# Maturing a minibinder against an ArsR family regulator

The target is a DNA-binding transcriptional ArsR family regulator, possibly one domain of it: MTTTDQISGVFAALADPTRRAILARLARGEATVNELAAPFPISAQAVSKHLNVLEKAGLIVRTREAQWRRCRIEPAPLRDVASWVAQYRLLWEERYDTLGTYLDDLQKEQP

The starting minibinder: DKIEEPKEILQEFAAQVEILLLALYQRVKTEDEGKGAKKQLDKVQKAFDKAAKELKNPTSAEELKDVLKELKAIFRSLMKLLQ

Predicted starting complex, target first:
Amino acid sequence: MTTTDQISGVFAALADPTRRAILARLARGEATVNELAAPFPISAQAVSKHLNVLEKAGLIVRTREAQWRRCRIEPAPLRDVASWVAQYRLLWEERYDTLGTYLDDLQKEQP
Amino acid sequence: DKIEEPKEILQEFAAQVEILLLALYQRVKTEDEGKGAKKQLDKVQKAFDKAAKELKNPTSAEELKDVLKELKAIFRSLMKLLQ
Repeated sequence: MTTTDQISGVFAALADPTRRAILARLARGEATVNELAAPFPISAQAVSKHLNVLEKAGLIVRTREAQWRRCRIEPAPLRDVASWVAQYRLLWEERYDTLGTYLDDLQKEQP
Repeated sequence: DKIEEPKEILQEFAAQVEILLLALYQRVKTEDEGKGAKKQLDKVQKAFDKAAKELKNPTSAEELKDVLKELKAIFRSLMKLLQ
């Protein structure tokens, strides 16, 4: 039962494209807040707020060294999401097929 | 705006595909699977980057259909890798 709650939390935390980009960077290796902020047009303070959301979702772990505040990705919640999607693959495929039909209809109305 | 709702749904799909891609990279990294799996993921990542770029400022249903087609192909590739 808690697996579904964890999956919802992951999707909610990753609804924001900046948080997805931060997590993608961490997938390549751990980083400090300053290193994470460097490629984005946002402040280190804004990155820290995103990291709080990711940490609450279980997607990252932060070290508490006084000088070293490094973040690393936590792979288990991502693995759980992937397994869940695979279990319901046909429902996902039907959803985007329905979108395709809708777009076909729009294209016919606006040649 | 007639394409705004389908654009939002498609952005949702793209976010979900991006999450799956992240998950598979982590699985390949932690399981130390062969370089073939990583090479396949790199191809899928490249295709996803193209689709995501096209989705930033779509102007027509045709552009959204093209992105959807790309994302469907990516999703199927990711499902094969999960098996």

All structures and binding labels here are computed, the labels from a predicted interface score; nothing was measured.

## Mutant 1: A15T, E63Q, M79L

The starting design is the first running best. In its helix 1, A15 touches the target's R20. In helix 3, M79 lies against the target's V85, A86 and R89, while E63 has no steady partner.

Tried A15T, E63Q and M79L together; binding to the target holds about steady, per model. The running best stays. L79 keeps A86 and R89 but loses V85, and T15 has only slight contact with the target's L14 and R20. One greasy side chain replacing another at 79 probably changes little.

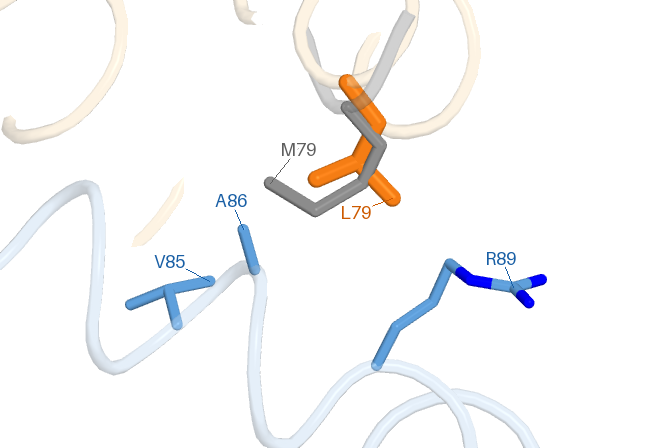
Close-up of M79L, with the old side chain in gray, the new one in orange and the target's V85, A86 and R89 in blue. Each close-up shows one of several predicted models, with close polar atoms joined by dashes; some don't hold up in repeat predictions, and the text doesn't count them.

## Mutant 2: F48Y, A61V

F48, in helix 2, has no steady target contact. A61, in helix 3, rests on the target's L106.

The F48Y and A61V variant is a keeper: it is predicted to bind the target better. Both swaps carry forward. V61 still meets L106 and now reaches the target's L103 and Q107, while Y48 touches nothing steadily. The larger nonpolar side chain at 61 probably helps, though the swaps were not separated.

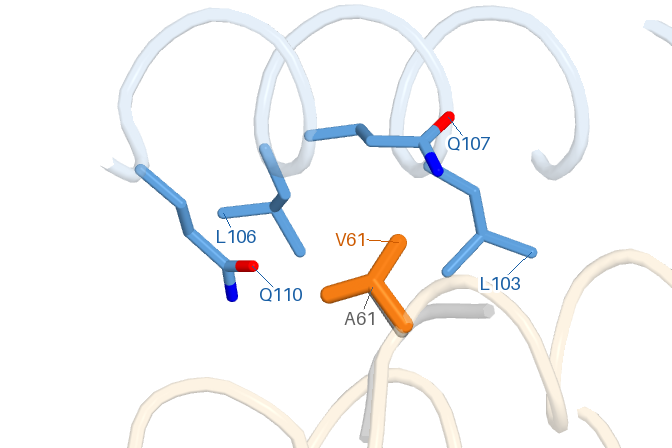
Close-up of A61V beside the target's L103, L106, Q107 and Q110.

## Mutant 3: E5V, E18Y

Both sit in helix 1. E5 hydrogen-bonds to the target's Y102, and E18 forms a salt bridge with the target's R20.

The model annotates variant E5V, E18Y as strongly affinity-lowering, so neither swap is kept. V5 loses its partner. Y18 still lies on R20 and hydrogen-bonds to its backbone, but it has no negative charge to pair with the arginine, a likely part of the cost.

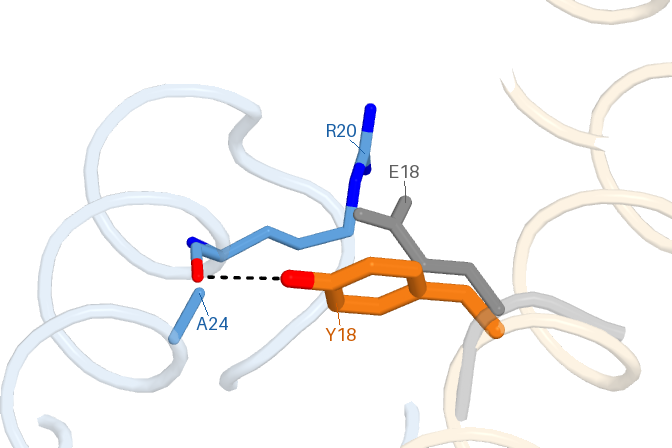
Close-up of E18Y beside the target's R20 and A24.

## Mutant 4: F13L, E18R, F75I

In helix 1, F13 touches the target's Y96 and E18 pairs with R20. In helix 3, F75 sits among the target's V85, R89, W92 and E93.

Comment attached to F13L, E18R and F75I: predicted to hurt binding badly. The running best stays. The modelled pose is too uncertain to give new contacts. Two aromatic rings are gone and a positive charge replaces a negative one near R20; any of these could contribute.

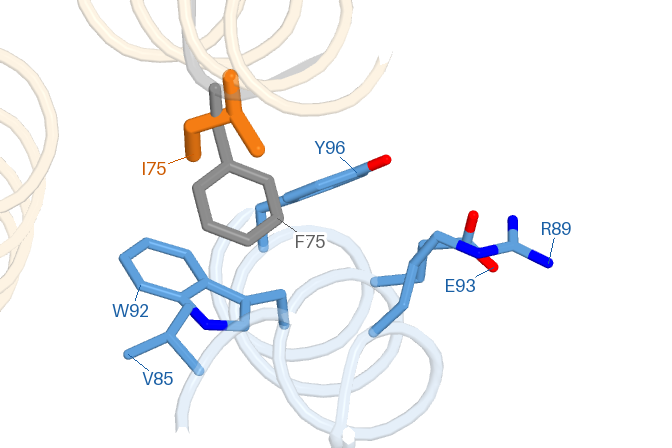
Close-up of F75I beside the target's V85, R89, W92, E93 and Y96.

## Mutant 5: I19A, E31Q, M79A

I19, in helix 1, fills space against the target's F11 and L14. E31, in the same helix, has only a loose brush with the target's R79. M79 in helix 3 covers V85, A86 and R89.

I19A, E31Q, M79A: a far worse binder, by prediction. All three are dropped. A19 keeps F11 and gains the target's V81 but loses L14; A79 has only faint contact with R89. Two shortened nonpolar side chains probably leave the interface less well filled.

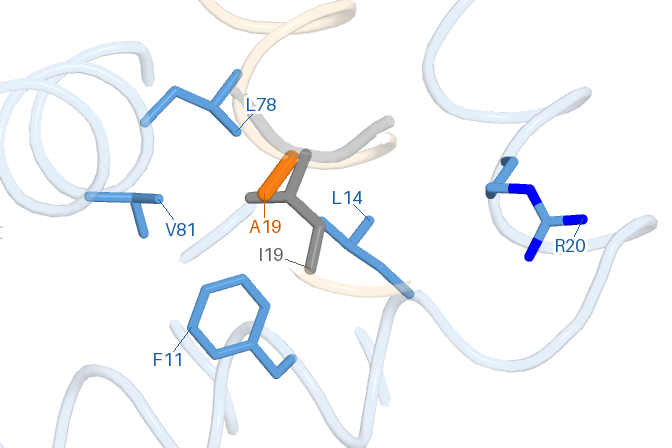
Close-up of I19A beside the target's F11, L14, R20, L78 and V81.

## Mutant 6: L10A, I19E, F75N

In helix 1, L10 rests on the target's L99 and I19 on F11 and L14. In helix 3, F75 again sits among V85, R89, W92 and E93.

Tried L10A, I19E and F75N; binding to the target drops sharply, per model. Nothing is kept, and the pose is too uncertain to read contacts from. The swaps remove nonpolar bulk and put charged or polar groups where greasy ones were, which plausibly explains the fall.

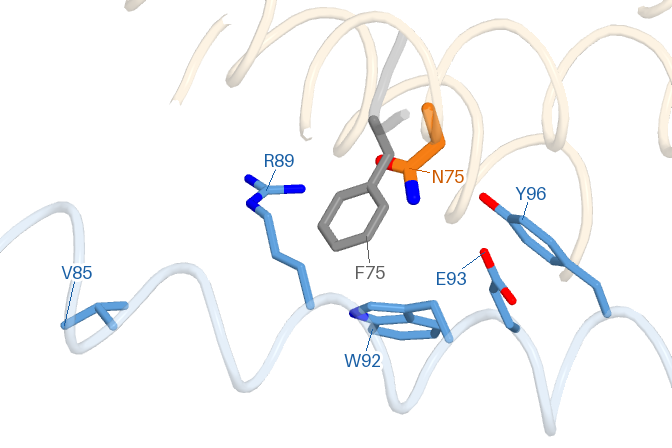
Close-up of F75N beside the target's V85, R89, W92, E93 and Y96.

## Mutant 7: L20F, A23L, K29Y

All three lie in helix 1. L20 contacts the target's A82 and V85, A23 contacts L78, and K29 is only loosely near A27.

The L20F, A23L and K29Y variant is a drop: it is predicted to bind the target far worse. The running best stands. F20 keeps both partners, L23 trades L78 for the target's R79, and Y29 meets R28. Elsewhere, E5 loses Y102 and F75 loses W92. The added bulk may disturb the fit, but no single swap can be blamed.

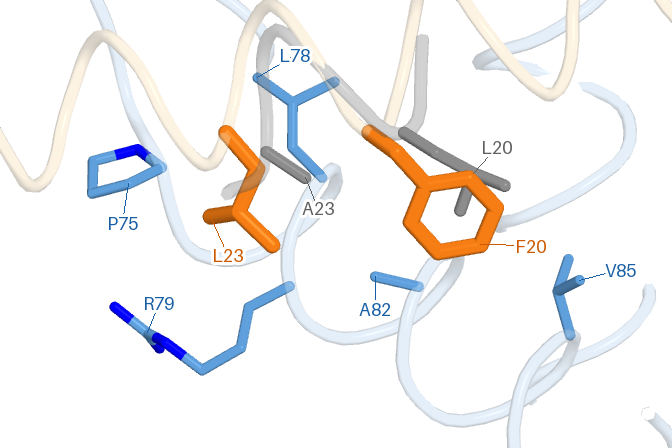
Close-up of A23L and L20F beside the target's P75, L78, R79, A82 and V85.

## Mutant 8: V17W, E18R, M79D

V17, in helix 1, has no steady target contact. E18 pairs with R20, and M79 covers V85, A86 and R89.

The model annotates variant V17W, E18R, M79D as strongly affinity-lowering. None carries forward. W17 gains V85, W92 and Y96, and D79 forms a salt bridge with R89, yet these do not rescue the mutant. R18 now places like charge close to the target's R20, a likely penalty.

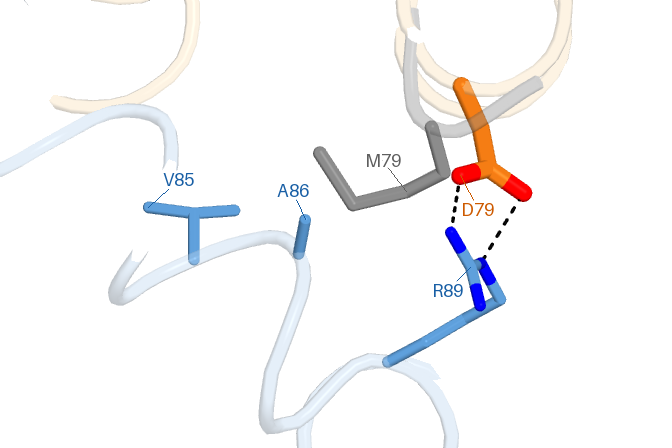
Close-up of M79D beside the target's V85, A86 and R89.

## Mutant 9: E18D, L68R, K72R

E18 pairs with R20 from helix 1. In helix 3, L68 rests on L99, while K72 touches Y96 and forms a salt bridge with the target's D97.

Comment attached to E18D, L68R and K72R: predicted to help binding. All three carry forward. D18 keeps the salt bridge. R68 touches Y96, L99, G100 and L103 and hydrogen-bonds to the backbone of Y96. R72 pairs with both E93 and D97. Positive charge facing those acids probably helps, though the swaps came together.

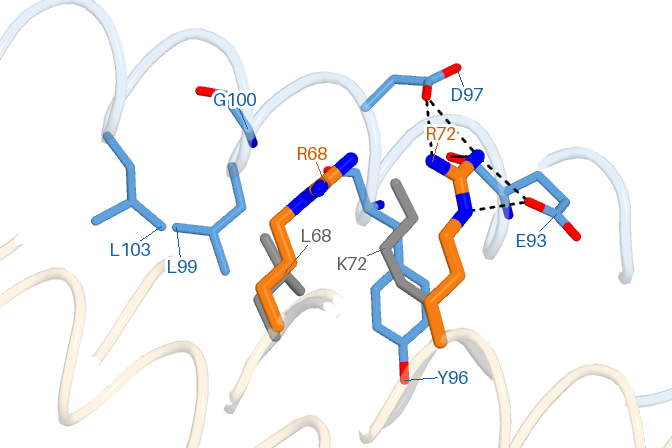
Close-up of L68R and K72R beside the target's E93, Y96, D97, L99, G100 and L103.

## Mutant 10: L22D, L71V

L22, in helix 1, lies on the target's R20, L23 and A24. L71, in helix 3, touches Y96.

L22D, L71V: a far worse binder, by prediction. The running best stays. V71 keeps Y96, but D22 has little more than a glancing contact with R20 and loses L23 and A24. Charge in place of a nonpolar side chain at 22 is the likelier cause.

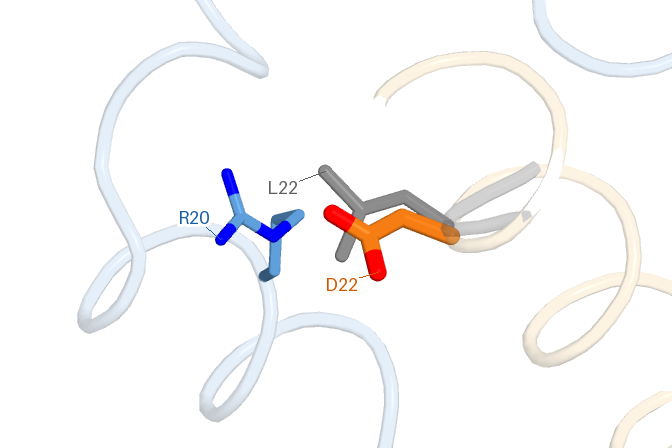
Close-up of L22D beside the target's R20, with the old binder laid onto the new pose.

## Mutant 11: Q16K, E62Q

Q16, in helix 1, touches the target's V85 and W92. E62, in helix 3, hydrogen-bonds to Q107.

Tried Q16K and E62Q; binding to the target holds about steady, per model. Neither swap is adopted. K16 keeps W92 and gains F11 but sits near the like-charged R95, and Q62 keeps its hydrogen bond. Small gains and losses may cancel.

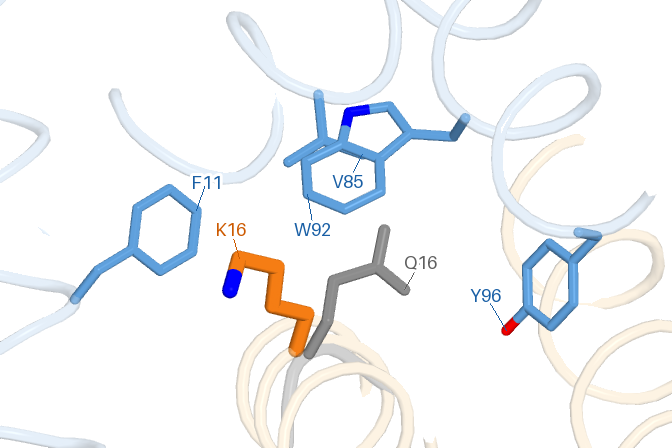
Close-up of Q16K beside the target's F11, V85, W92 and Y96.

## Mutant 12: I9V, R68E

I9, in helix 1, touches L99 and Y102. R68, in helix 3, covers Y96, L99, G100 and L103 and holds the backbone of Y96.

The I9V and R68E variant is a drop: it is predicted to bind the target far worse. Both swaps are discarded. V9 keeps only L99. E68 loses Y96 and its backbone hydrogen bond, the clearest visible loss, though I9V may share the blame.

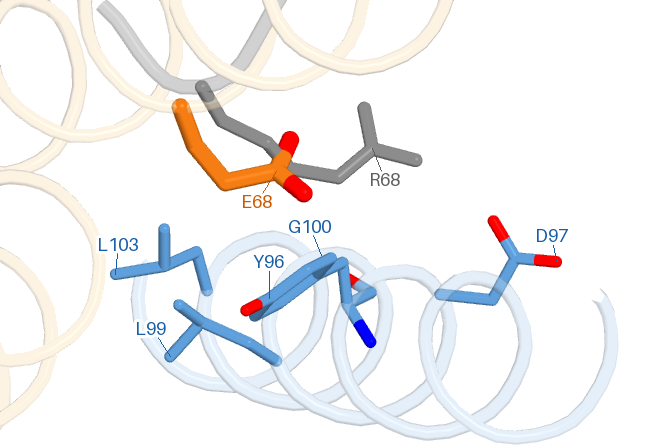
Close-up of R68E beside the target's Y96, D97, L99, G100 and L103.

## Mutant 13: E5P, P6V, F13Y

All three are in helix 1. E5 hydrogen-bonds to Y102, P6 touches Y102, L103 and L106, and F13 meets W92, R95, Y96 and L99.

The model annotates variant E5P, P6V, F13Y as roughly affinity-preserving. The running best stays. P5 has no steady partner, V6 loses L106, and Y13 keeps W92, Y96 and L99. Retaining an aromatic ring at 13 may help the mutant hold level.

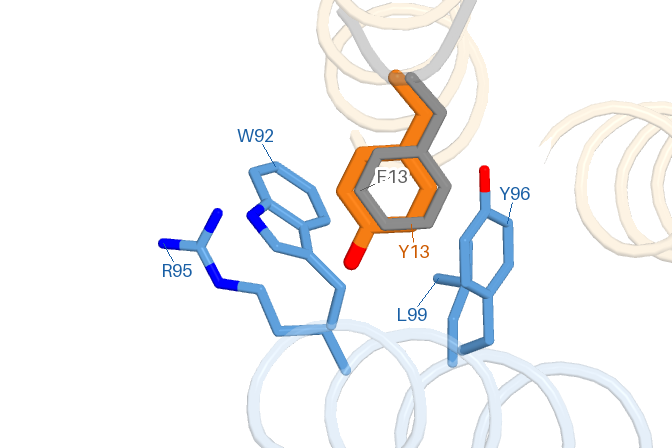
Close-up of F13Y beside the target's W92, R95, Y96 and L99.

## Mutant 14: A15F, A23S, L71A

In helix 1, A15 only grazes R20 and A23 rests on L78. L71, in helix 3, lies on Y96.

Comment attached to A15F, A23S and L71A: predicted to hurt binding badly. None is kept. F15 gains the target's F11, L14, A15 and R20, and S23 keeps L78. A71 loses its side-chain contact, leaving a hydrogen bond from its own backbone to Y96. The lost bulk at 71 may matter, but the contacts do not settle the cause.

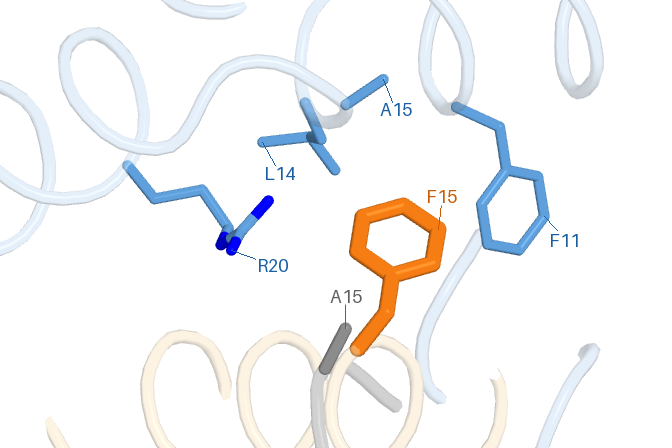
Close-up of A15F beside the target's F11, L14, A15 and R20.

## Mutant 15: I3A, F75D, R76E

I3, in helix 1, has no steady target contact. In helix 3, F75 touches R89, W92 and Y96, and R76 forms a salt bridge with E93.

I3A, F75D, R76E: a far worse binder, by prediction. The running best stays. D75 gains a salt bridge with R89 but loses the target's aromatic residues, and E76 gives up its pairing with E93. One new charge pair probably cannot repay both losses.

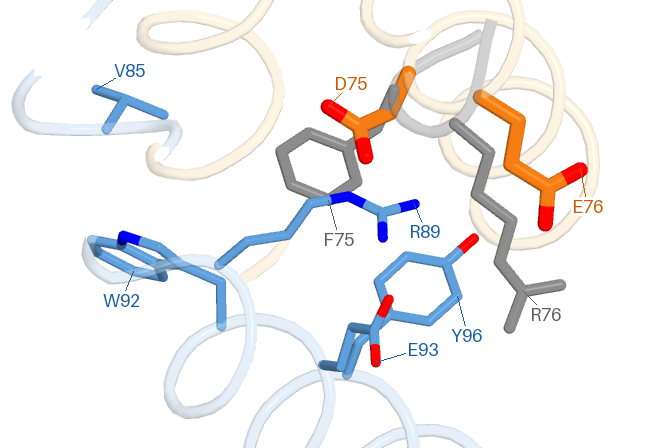
Close-up of F75D and R76E beside the target's V85, R89, W92, E93 and Y96.

## Mutant 16: F13W, A15N, R72W

F13 meets W92, R95, Y96 and L99; A15 grazes R20. In helix 3, R72 pairs with E93 and D97 and touches Y96.

Tried F13W, A15N and R72W; binding to the target drops, per model. None carries forward. W13 keeps every partner of F13, and N15 gains a hydrogen bond to R20. W72 touches W92, E93 and Y96 but has no charge for the acids, the likeliest weakness.

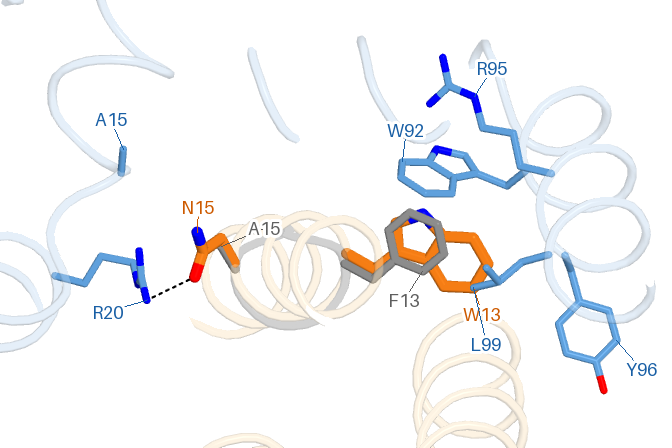
Close-up of F13W and A15N beside the target's A15, R20, W92, R95, Y96 and L99.

## Mutant 17: E12G, M79L

E12, in helix 1, forms a salt bridge with R95. M79, in helix 3, touches A86 and R89.

The E12G and M79L variant brings no clear gain or loss in predicted binding, so the running best stays. G12 has no steady partner, while L79 keeps A86 and R89. The salt bridge to R95 may contribute little, unless L79 offsets its loss.

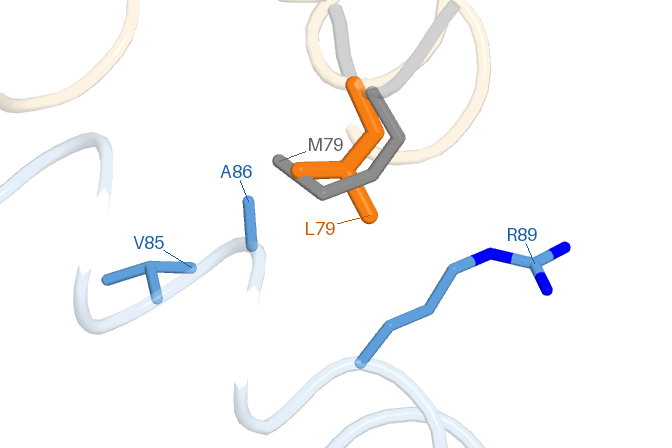
Close-up of M79L beside the target's V85, A86 and R89.

## Mutant 18: A15T, L22I, M79L

A15 grazes R20, L22 lies on R20, L23 and A24, and M79 touches A86 and R89.

The model annotates variant A15T, L22I, M79L as affinity-enhancing. All three carry forward. T15 now hydrogen-bonds to R20, while I22 and L79 keep their predecessors' partners. The polar group at 15 may help; the contacts do not show what I22 adds.

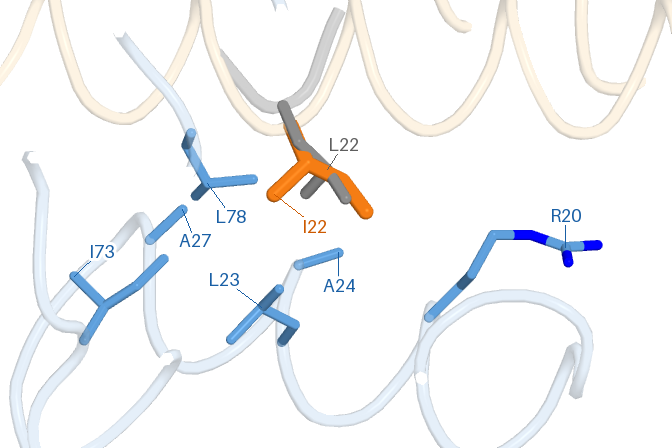
Close-up of L22I beside the target's R20, L23, A24, A27, I73 and L78.

## The overall best

This last mutant is the overall best, predicted to bind far better than the start. It carries A15T, E18D, L22I, F48Y, A61V, L68R, K72R and M79L: DKIEEPKEILQEFATQVDILLIALYQRVKTEDEGKGAKKQLDKVQKAYDKAAKELKNPTSVEELKDVRKELRAIFRSLLKLLQ

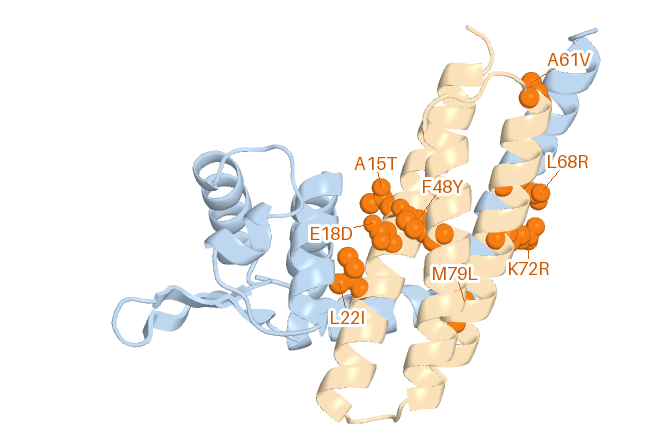
The whole final complex, target pale blue and binder pale orange, with the side chains that differ from the start as orange spheres.

## What this target wants from a binder

The predictions favor two binder helices, 1 and 3, that combine nonpolar filling with well-placed charge.

In helix 1, position 19 wants a bulky nonpolar side chain against the target's F11 and L14, and 22 wants one against L23 and A24. Alanine or glutamate at 19 and aspartate at 22 all appear in much weaker mutants. Position 18 wants a negative charge facing R20; tyrosine and arginine there accompany large losses. Position 13 seems to suit an aromatic ring near W92 and Y96.

In helix 3, phenylalanine at 75 looks hard to replace: isoleucine, asparagine and aspartate all come with large drops. Arginine suits 68, along Y96 to L103, and 72, facing E93 and D97. Leucine serves at 79, whereas alanine and aspartate appear only in far weaker mutants. Valine suits 61, near L103 and L106.

The main things to avoid are positive charge beside R20, negative charge at 68, and trading nonpolar or aromatic bulk for a lone salt bridge. Not every contact is precious: E5's and E12's partners can be lost with little predicted change. Most swaps were tested in company, so these remain leanings, not proofs.